# Remodelling a minibinder against a Bradyrhizobium nuclease

The target was a nuclease from Bradyrhizobium, possibly a single domain of the protein.

Target sequence: MLALCTVIVAGELTGPAHVISTDTLEVHGTRVRLWGIDAPDNTQICRDIRGHQYRCGLSAASNLEGFIAEREVSCLSVLQDECGRTMATCSADGVDLGEWLVRNGLVLDWTQYSKGRYRAAQRAADHAGLGLWAGSFAVPWLYRRCIRLGGRAASCSDDSNAHP

Starting design, an 84-residue minibinder: MENKRIAFSLKNKDDSYMLYNKTKDFLKETDIFTKEEKEKIEKLLKEFKKAIEKDDKDKSYDIYYEIQSIAQKANDREDKELRK

This is the structural model for those sequences.
């Protein structure tokens, strides 16, 4: 049996944080996946309000890094995936980072995990035209599926509506 | 199979109809859904179209959110199977 993912978060974890990607932090030296969100990959390309391309996964990660700044991050384990990777809820200054990301339109609600927790935040971001919602984007899981099936970042992104 | 971008906004009828049509096409072109999931999405799509036509944005969002949930679950199941 191959042991592909062996990182385990033991309950509660607090400390300085580093953003690895939009859905993954390193808190006090331990990698933690943010629960309940579906984030664009680093390679995914979105279009802004003017139709210009931008790397929406990297943009979201940069925004999260800026929000965390020097704040202490506190994480509480929620569940583990099949590889034993822990999904956790994390907060800084009492703000749930998953909700902050969704409310600013930087990620989508991953509804099967969140059980509706970020539904109102996503509706608000869509209504206000924030982040991803200001322009156009492929749904992150569709992008990842396209990549998994052998597609390239550009063709799997939102290039189907690009005109000369 | 081409994975075209879905305009992921319910701000206006045109975007909502595009989402409706792309979801219909995806349902026909993929086999990741169980029979029960496919039947549920088909029923939701009929209600989604009615909500769009009535410009009922709250109901449109609620129905799409449910479709999104089913699709995310099915894709996650497929992704886990392919990693074996």
């Amino acid at each position: 049996m191959l042991a592909l993912c062996t990182v385990i978060v033991a309950g509660e974890l607090t400390g300085p944080a580093h953003v690895i990607s939009t859905d993954t932090l390193e808190v006090h030296g331990t990698r933690v996946r943010l629960w309940g969100i579906d984030a664009p990959d680093n390679t995914q390309i979105c279009r802004d309000i003017r139709g210009h391309q931008y790397r929406c996964g990297l943009s979201a990660a940069s925004n999260l890094e800026g929000f965390i700044a020097e704040r202490e991050v506190s994480c509480l384990s929620v569940l583990q995936d099949e590889c034993g990777r822990t999904m956790a809820t994390c907060s800084a200054d009492g703000v749930d980072l998953g909700e902050w990301l969704v409310r600013n339109g930087l990620v989508l609600d991953w509804t099967q995990y969140s059980k509706g927790r970020y539904r109102a935040a996503q509706r608000a971001a869509d209504h206000a035209g924030l982040g991803l919602w200001a322009g156009s984007f492929a749904v992150p899981w569709l992008y990842r599926r396209c990549i998994r099936l052998g597609g390239r970042a550009a063709s799997c992104s939102d290039d189907s509506n690009a005109h000369p | 199979m081409e994975n075209k971008r879905i305009a992921f906004s319910l701000k206006n009828k045109d975007d909502s109809y595009m989402l409706y049509n792309k979801t219909k096409d995806f349902l026909k072109e993929t086999d990741i859904f169980t029979k029960e999931e496919k039947e549920k999405i088909e029923k939701l799509l009929k209600e989604f179209k009615k909500a769009i036509e009535k410009d009922d944005k709250d109901k449109s969002y609620d129905i799409y959110y449910e479709i999104q949930s089913i699709a995310q679950k099915a894709n996650d199941r497929e992704d886990k199977e392919l990693r074996k």

All structures and effects on binding here are computed judgments of a predicted interface, not measurements.

The starting design rested mainly on its third helix. Y61, Y65 and Q72 faced the target's D109–R123 stretch, A71 and N75 lay against target W141, and acidic side chains paired with target R119, R123, R145 and R148. F8, in the binder's N-terminal loop, touched a hydrophobic patch around target W133, while F26 in helix 1 met target W141 and L142. Each mutant was built on the incumbent, the best design so far, and compared with it. Below, positions numbered above 84 always belong to the target.

## 1. Y65N and K73N

In helix 3, Y65 hydrogen-bonded to target D109 and lay against T111 and R119, while K73 touched Q112. Predicted binding was essentially unchanged, and the starting design stayed. N73 still reached Q112, but N65 only grazed Q122. New hydrogen bonds from binder S69, Q72 and N75 may have offset the missing ring.

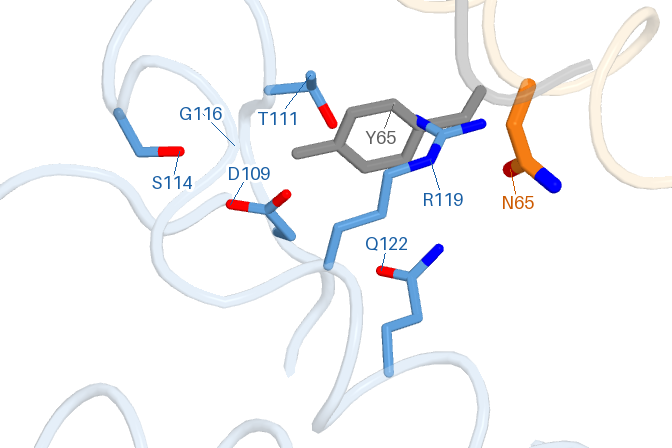
Y65N near target D109, T111, R119 and Q122, with the old side chain gray, the new one orange and target residues blue. Each close-up shows one of several predicted models, with close polar atoms joined by dashes; the discussion ignores those that don't recur across predictions.

## 2. K22F and Y64K

Neither K22 in helix 1 nor Y64 in helix 3 had a steady partner on the target. This mutant came out far ahead in the prediction and became the incumbent. F22 rested on target A162, and K64 formed a salt bridge with D126 while lying against W133, a suitable site for a charged tip on a hydrocarbon stem. The pose also shifted, and binder A7 paired with the backbone of F137. Either replacement, or both, could have driven the gain.

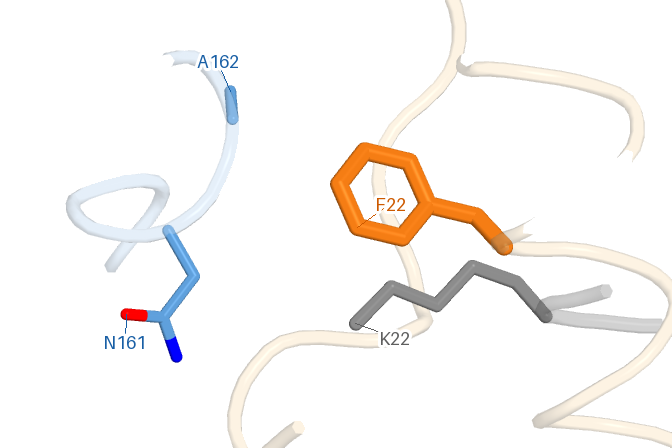
K22F beside target N161 and A162.

## 3. I6R and L10H

In the N-terminal loop, I6 contacted target F137, A138 and D159, and the backbone of L10 bonded to D126. Predicted affinity hardly moved, so neither replacement was kept. R6 only brushed its neighbors and H10 leaned on D126. The A7 backbone pairing disappeared, but binder F8 settled against F137 and V139, perhaps compensating.

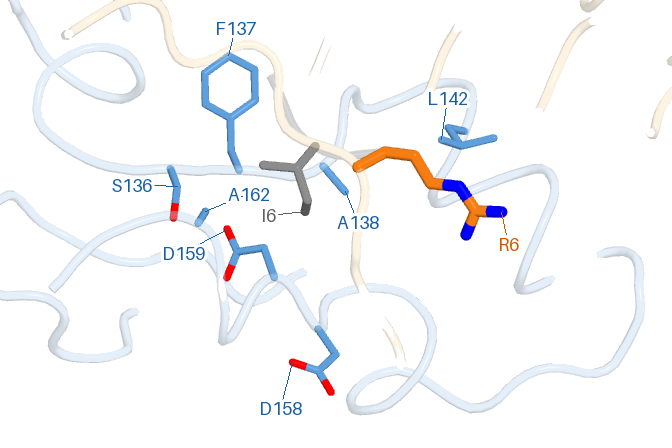
I6R near target F137, A138 and D159.

## 4. Y65S and N75W

Both positions lay in helix 3, Y65 against target D109, T111 and R119, and N75 against W141. Predicted binding was sharply reduced, and the mutant was dropped. S65 scarcely reached the target, whereas W75 spread across W110, W141, R144 and R145. The pose shifted, bringing binder R83 near the like-charged R148. The bulky indole may have displaced the helix just as it lost its tyrosine.

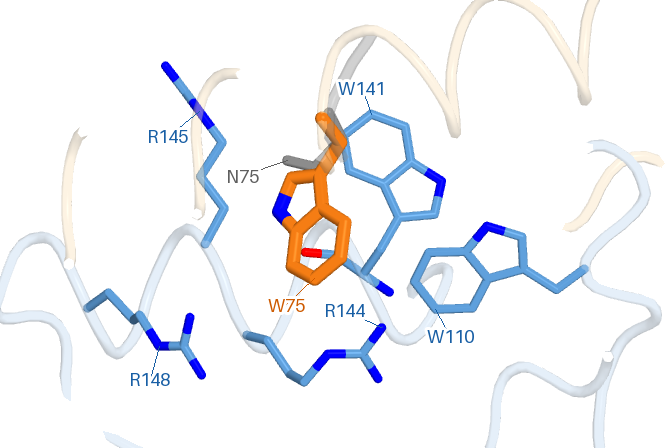
N75W among target W110, W141, R144 and R145.

## 5. D31P and Q68T

D31, in the loop after helix 1, grazed target R145. Q68 in helix 3 hydrogen-bonded to Q122 and the backbone of D109. The pair came out behind in the prediction and was discarded. P31 had no stable contact, and T68 only brushed T111. A short, branched threonine probably could not fill the glutamine's space, though the proline may also have contributed.

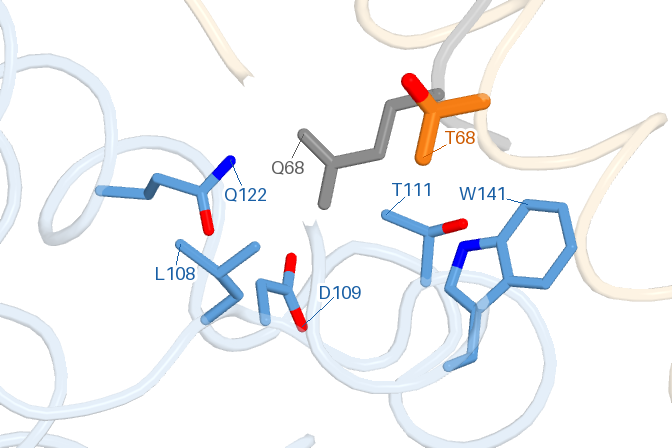
Q68T near target D109, T111 and Q122.

## 6. K11E and F22Y

Loop residue K11 lightly touched target W133, and F22 in helix 1 rested on A162. The prediction showed no real difference, and the incumbent stood. E11 hydrogen-bonded to H127 and Y22 to the backbone of N161. These bonds may simply have replaced ones to water.

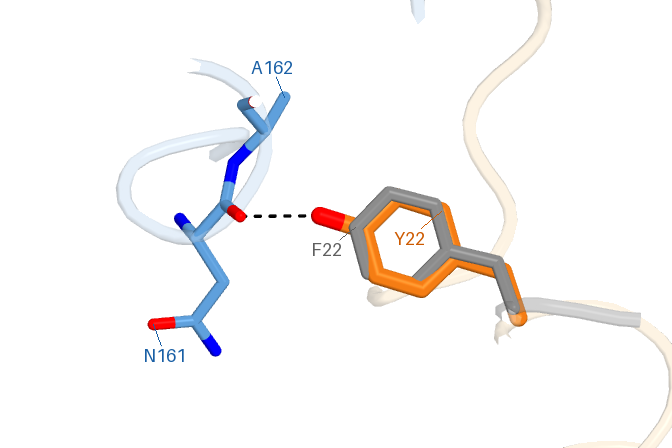
F22Y beside target N161 and A162.

## 7. A7R and Q68M

Loop residue A7 lay against target F137 and paired with its backbone, while Q68 bridged D109 and Q122 from helix 3. Predicted binding stayed about level, and neither replacement was retained. R7 lost the pairing, and M68 only skimmed L108 and V139. New contacts from binder R5 and F8 suggested that the loop had found an alternative fit.

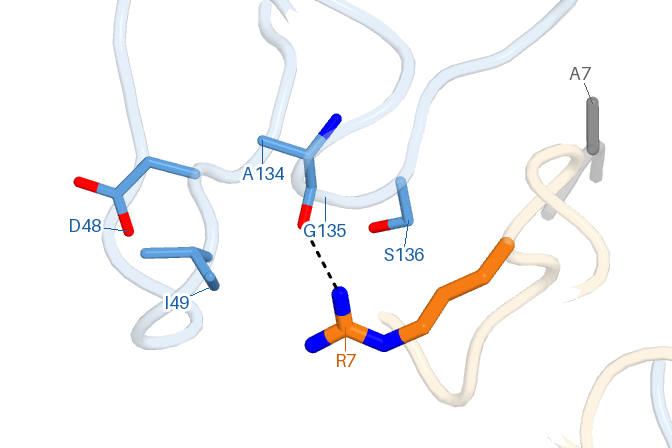
A7R near target A134, G135 and S136, with the old binder laid onto the new pose.

## 8. L10A, Q72S and R83K

The loop backbone at L10 bonded to target D126. In helix 3, Q72 lay on W110 and hydrogen-bonded to D38, D109 and T111 of the target, while R83 paired with target E82. Predicted affinity was lower, so the incumbent remained. A10 and K83 made little or no contact, and S72 bonded only to W110. Losing the glutamine's network was a plausible cause, although the loop also lost its hold on F137.

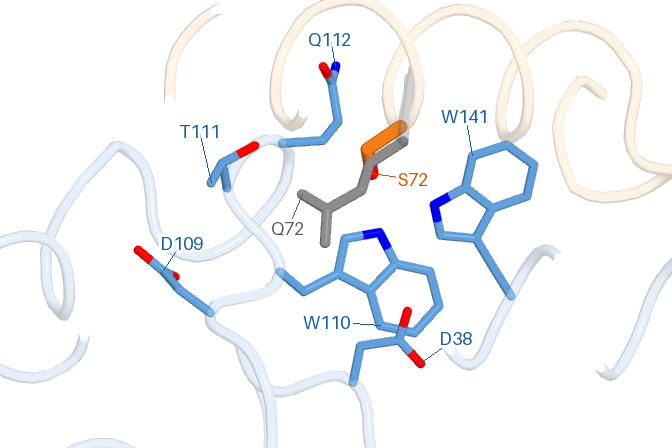
Q72S among target D38, D109, W110 and T111.

## 9. R5A and A71L

Loop residue R5 paired with the backbone of target V139 and touched L142, and A71 in helix 3 sat against W141. This mutant finished level in the prediction and was not kept. L71 stayed on W141, while A5 moved to D159. The loop's backbone pairings gave way, possibly balanced by new packing from binder F8 and F26.

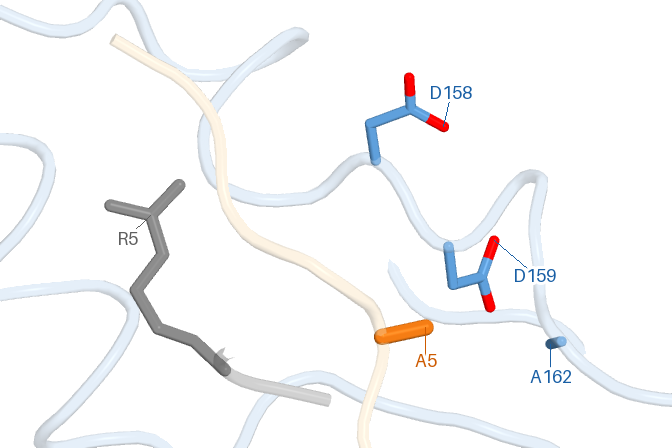
R5A near target D158, D159 and A162, with the old binder laid onto the new pose.

## 10. N3K and D58K

Loop residue N3 brushed target S157, D159 and N161, and D58 in helix 3 formed a salt bridge with R123. Predicted binding was unchanged, as was the incumbent. K3 found no partner, and K58 put a positive charge beside R123. The contacts did not explain why this cost so little.

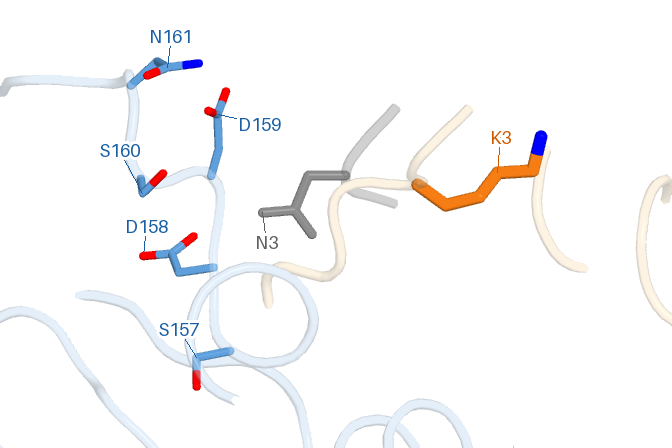
N3K near target S157, D159 and N161.

## 11. A7K and Y65R

A7 held the loop against target F137, and Y65 joined helix 3 to D109, T111 and R119. The mutant fell far behind in the prediction and was rejected. It could not be placed reliably on the target, so its contacts were unknown. An arginine beside R119 might have been repelled, and the lysine might have disturbed the loop.

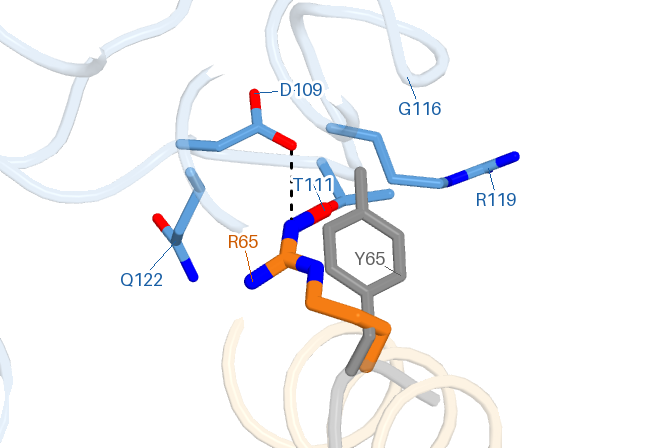
Y65R, with target D109, T111, R119 and Q122 drawn.

## 12. R5L, F8M and D79E

In the loop, R5 contacted target V139 and L142, and F8 touched S136 and A162. D79 in helix 3 paired with R148. Predicted binding improved, making this the new incumbent. L5 kept the backbone pairing with V139 and added side-chain packing there, M8 made only light contacts, and E79 preserved the salt bridge. Leucine seemed well suited to this nonpolar patch, but its contribution was not isolated.

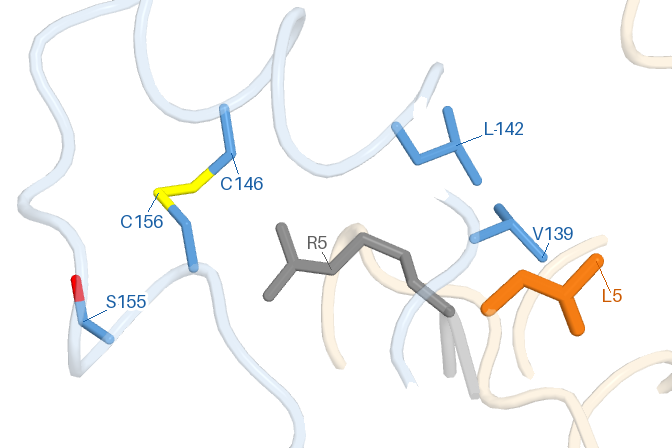
R5L beside target V139 and L142.

## 13. L5A and D15E

L5 lay along target V139, and D15 in helix 1 grazed H163 and P164. These replacements were expected to reduce affinity and were left behind. A5 kept the backbone pairing and touched L142 but no longer packed against V139, while E15 lost contact. Alanine had been tolerated in place of arginine in mutant 9, consistent with leucine supplying something extra.

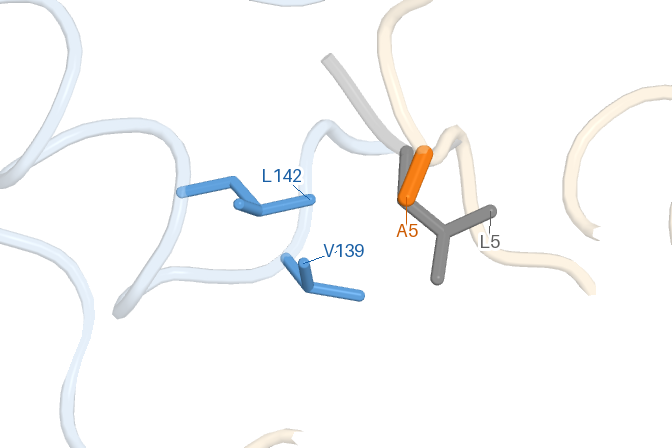
L5A beside target V139 and L142.

## 14. I6Y, K64S and E79K

Loop residue I6 touched target F137, A138 and D158. In helix 3, K64 engaged D126 and W133, and E79 paired with R148. Predicted binding was reduced, and the incumbent held. Y6 lost F137, S64 reached nothing, and K79 scarcely met R148. Removing both salt bridges was a likely cost, though each replacement gave something up.

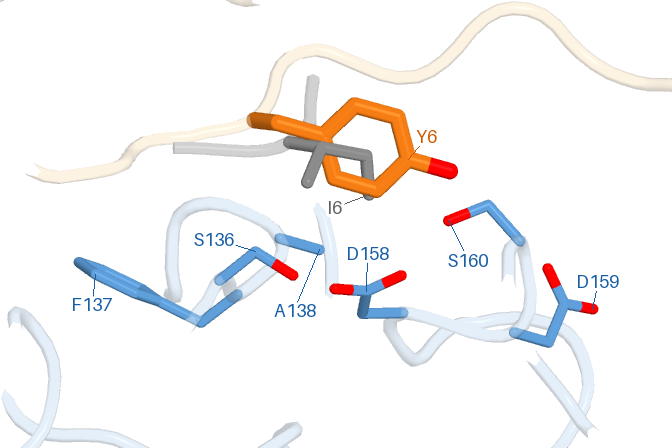
I6Y near target F137, A138 and D158.

## 15. Q68M and A71S

In helix 3, Q68 hydrogen-bonded to target D109 and Q122, and A71 sat against W141. Predicted affinity was higher, and this mutant took over as incumbent. M68 packed against both W133 and W141, and S71 hydrogen-bonded to W141. A flexible, nonpolar methionine suits such aromatic surfaces. Since Q68M had brought no net gain in mutant 7, any benefit probably depended on S71 or the surrounding sequence.

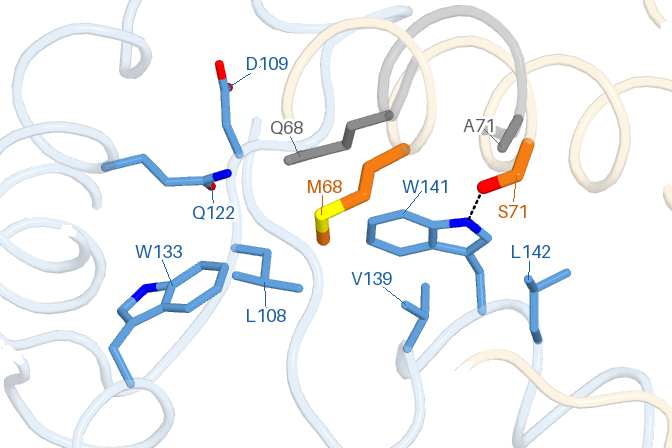
Q68M and A71S near target W133 and W141.

## 16. N3I and D76N

Loop residue N3 now touched target C146 and L149, while D76 in helix 3 bonded to W110 and contacted Q112. The prediction was about the same, so neither replacement was adopted. I3 only skimmed L142 and C146. N76 stayed on W110 and bonded to Q112, suggesting that this position did not need a charge.

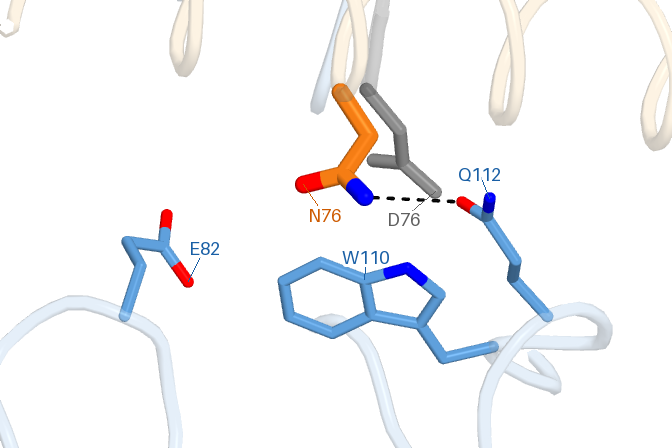
D76N beside target W110 and Q112.

## 17. Y65E and S71Y

In helix 3, Y65 contacted target D109, T111 and R119, and S71 bonded to W141. Predicted affinity was far lower, and the mutant was set aside. E65 formed salt bridges with R119 and R123, but Y71 hardly touched W141, and binder M68 left W133. The new charge pairs apparently could not make up for the lost ring, a possibly oversized residue at 71, or both.

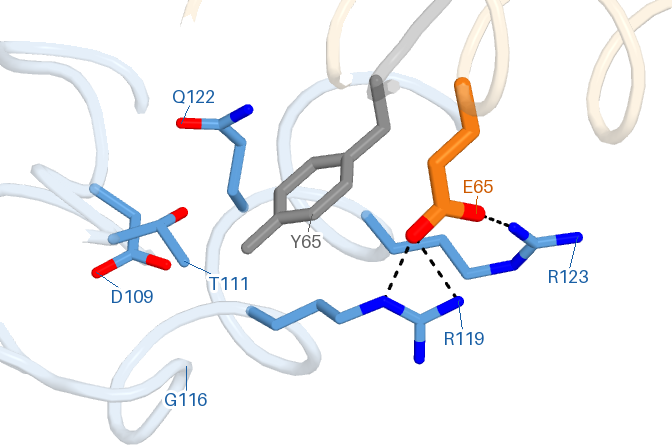
Y65E near target D109, R119 and R123.

## 18. A7R, F26W and N75Q

Loop residue A7 paired with target F137, F26 in helix 1 touched L142, and N75 in helix 3 contacted W141 and bonded to R148. The mutant came out behind in the prediction and was not kept. R7 again lost the pairing, W26 stayed on L142, and Q75 traded the R148 bond for packing on R145. A7R had been tolerated in mutant 7, so it could not be blamed alone.

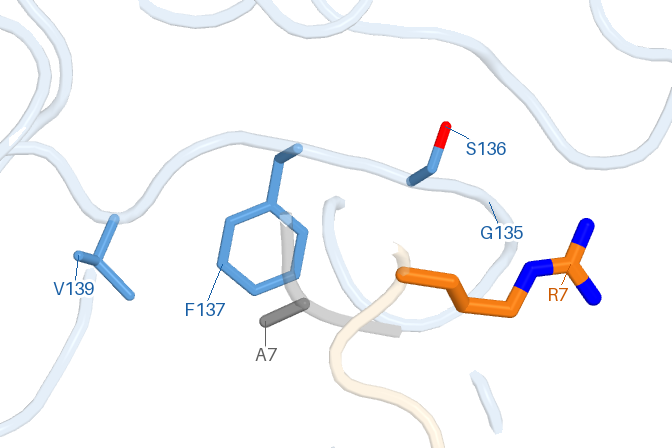
A7R near target G135, S136 and F137.

## What this target wants

The best design was mutant 15, which carried R5L, F8M, K22F, Y64K, Q68M, A71S and D79E. Its interface was confidently modelled, and its predicted binding was far better than the starting design's.

Final sequence: MENKLIAMSLKNKDDSYMLYNFTKDFLKETDIFTKEEKEKIEKLLKEFKKAIEKDDKDKSYDIKYEIMSISQKANDREEKELRK

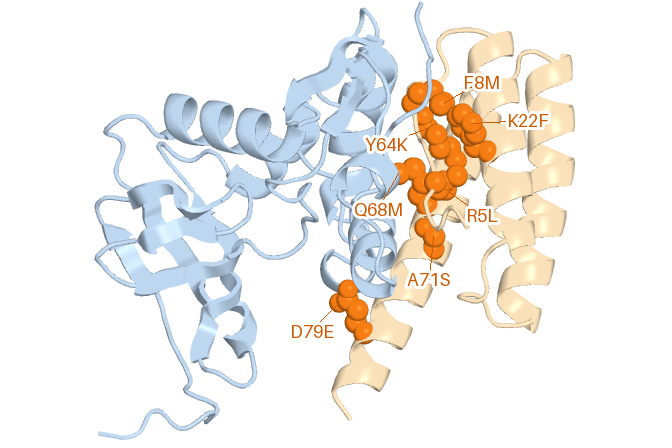
The whole final complex, with the target pale blue, the binder pale orange and side chains that differ from the start as orange spheres.

Replacements always came in groups, so single-position preferences are inferences. Along helix 3, the predictions favored lysine at 64 for target D126 and W133, methionine at 68 against W133 and W141, and a small serine at 71 bonded to W141. They also favored keeping Y65 against D109, T111 and R119, and Q72 for its bonds to D109 and T111. Acidic residues at 62, 78 and 79 complemented the target's arginines, although the charge at 58 was dispensable when tested.

Outside that helix, the predictions favored leucine at 5, isoleucine at 6 and alanine at 7, laying the loop along target F137–V139. An aromatic ring at 22 met the target's C-terminal tail.

Replacing Y65 looked riskiest, since it accompanied every large predicted loss and was tolerated only as asparagine in the starting pose. The predictions also argued against large aromatics at 71 or 75, shortening 64, 68 or 72, and a positive charge at 79 facing target R148.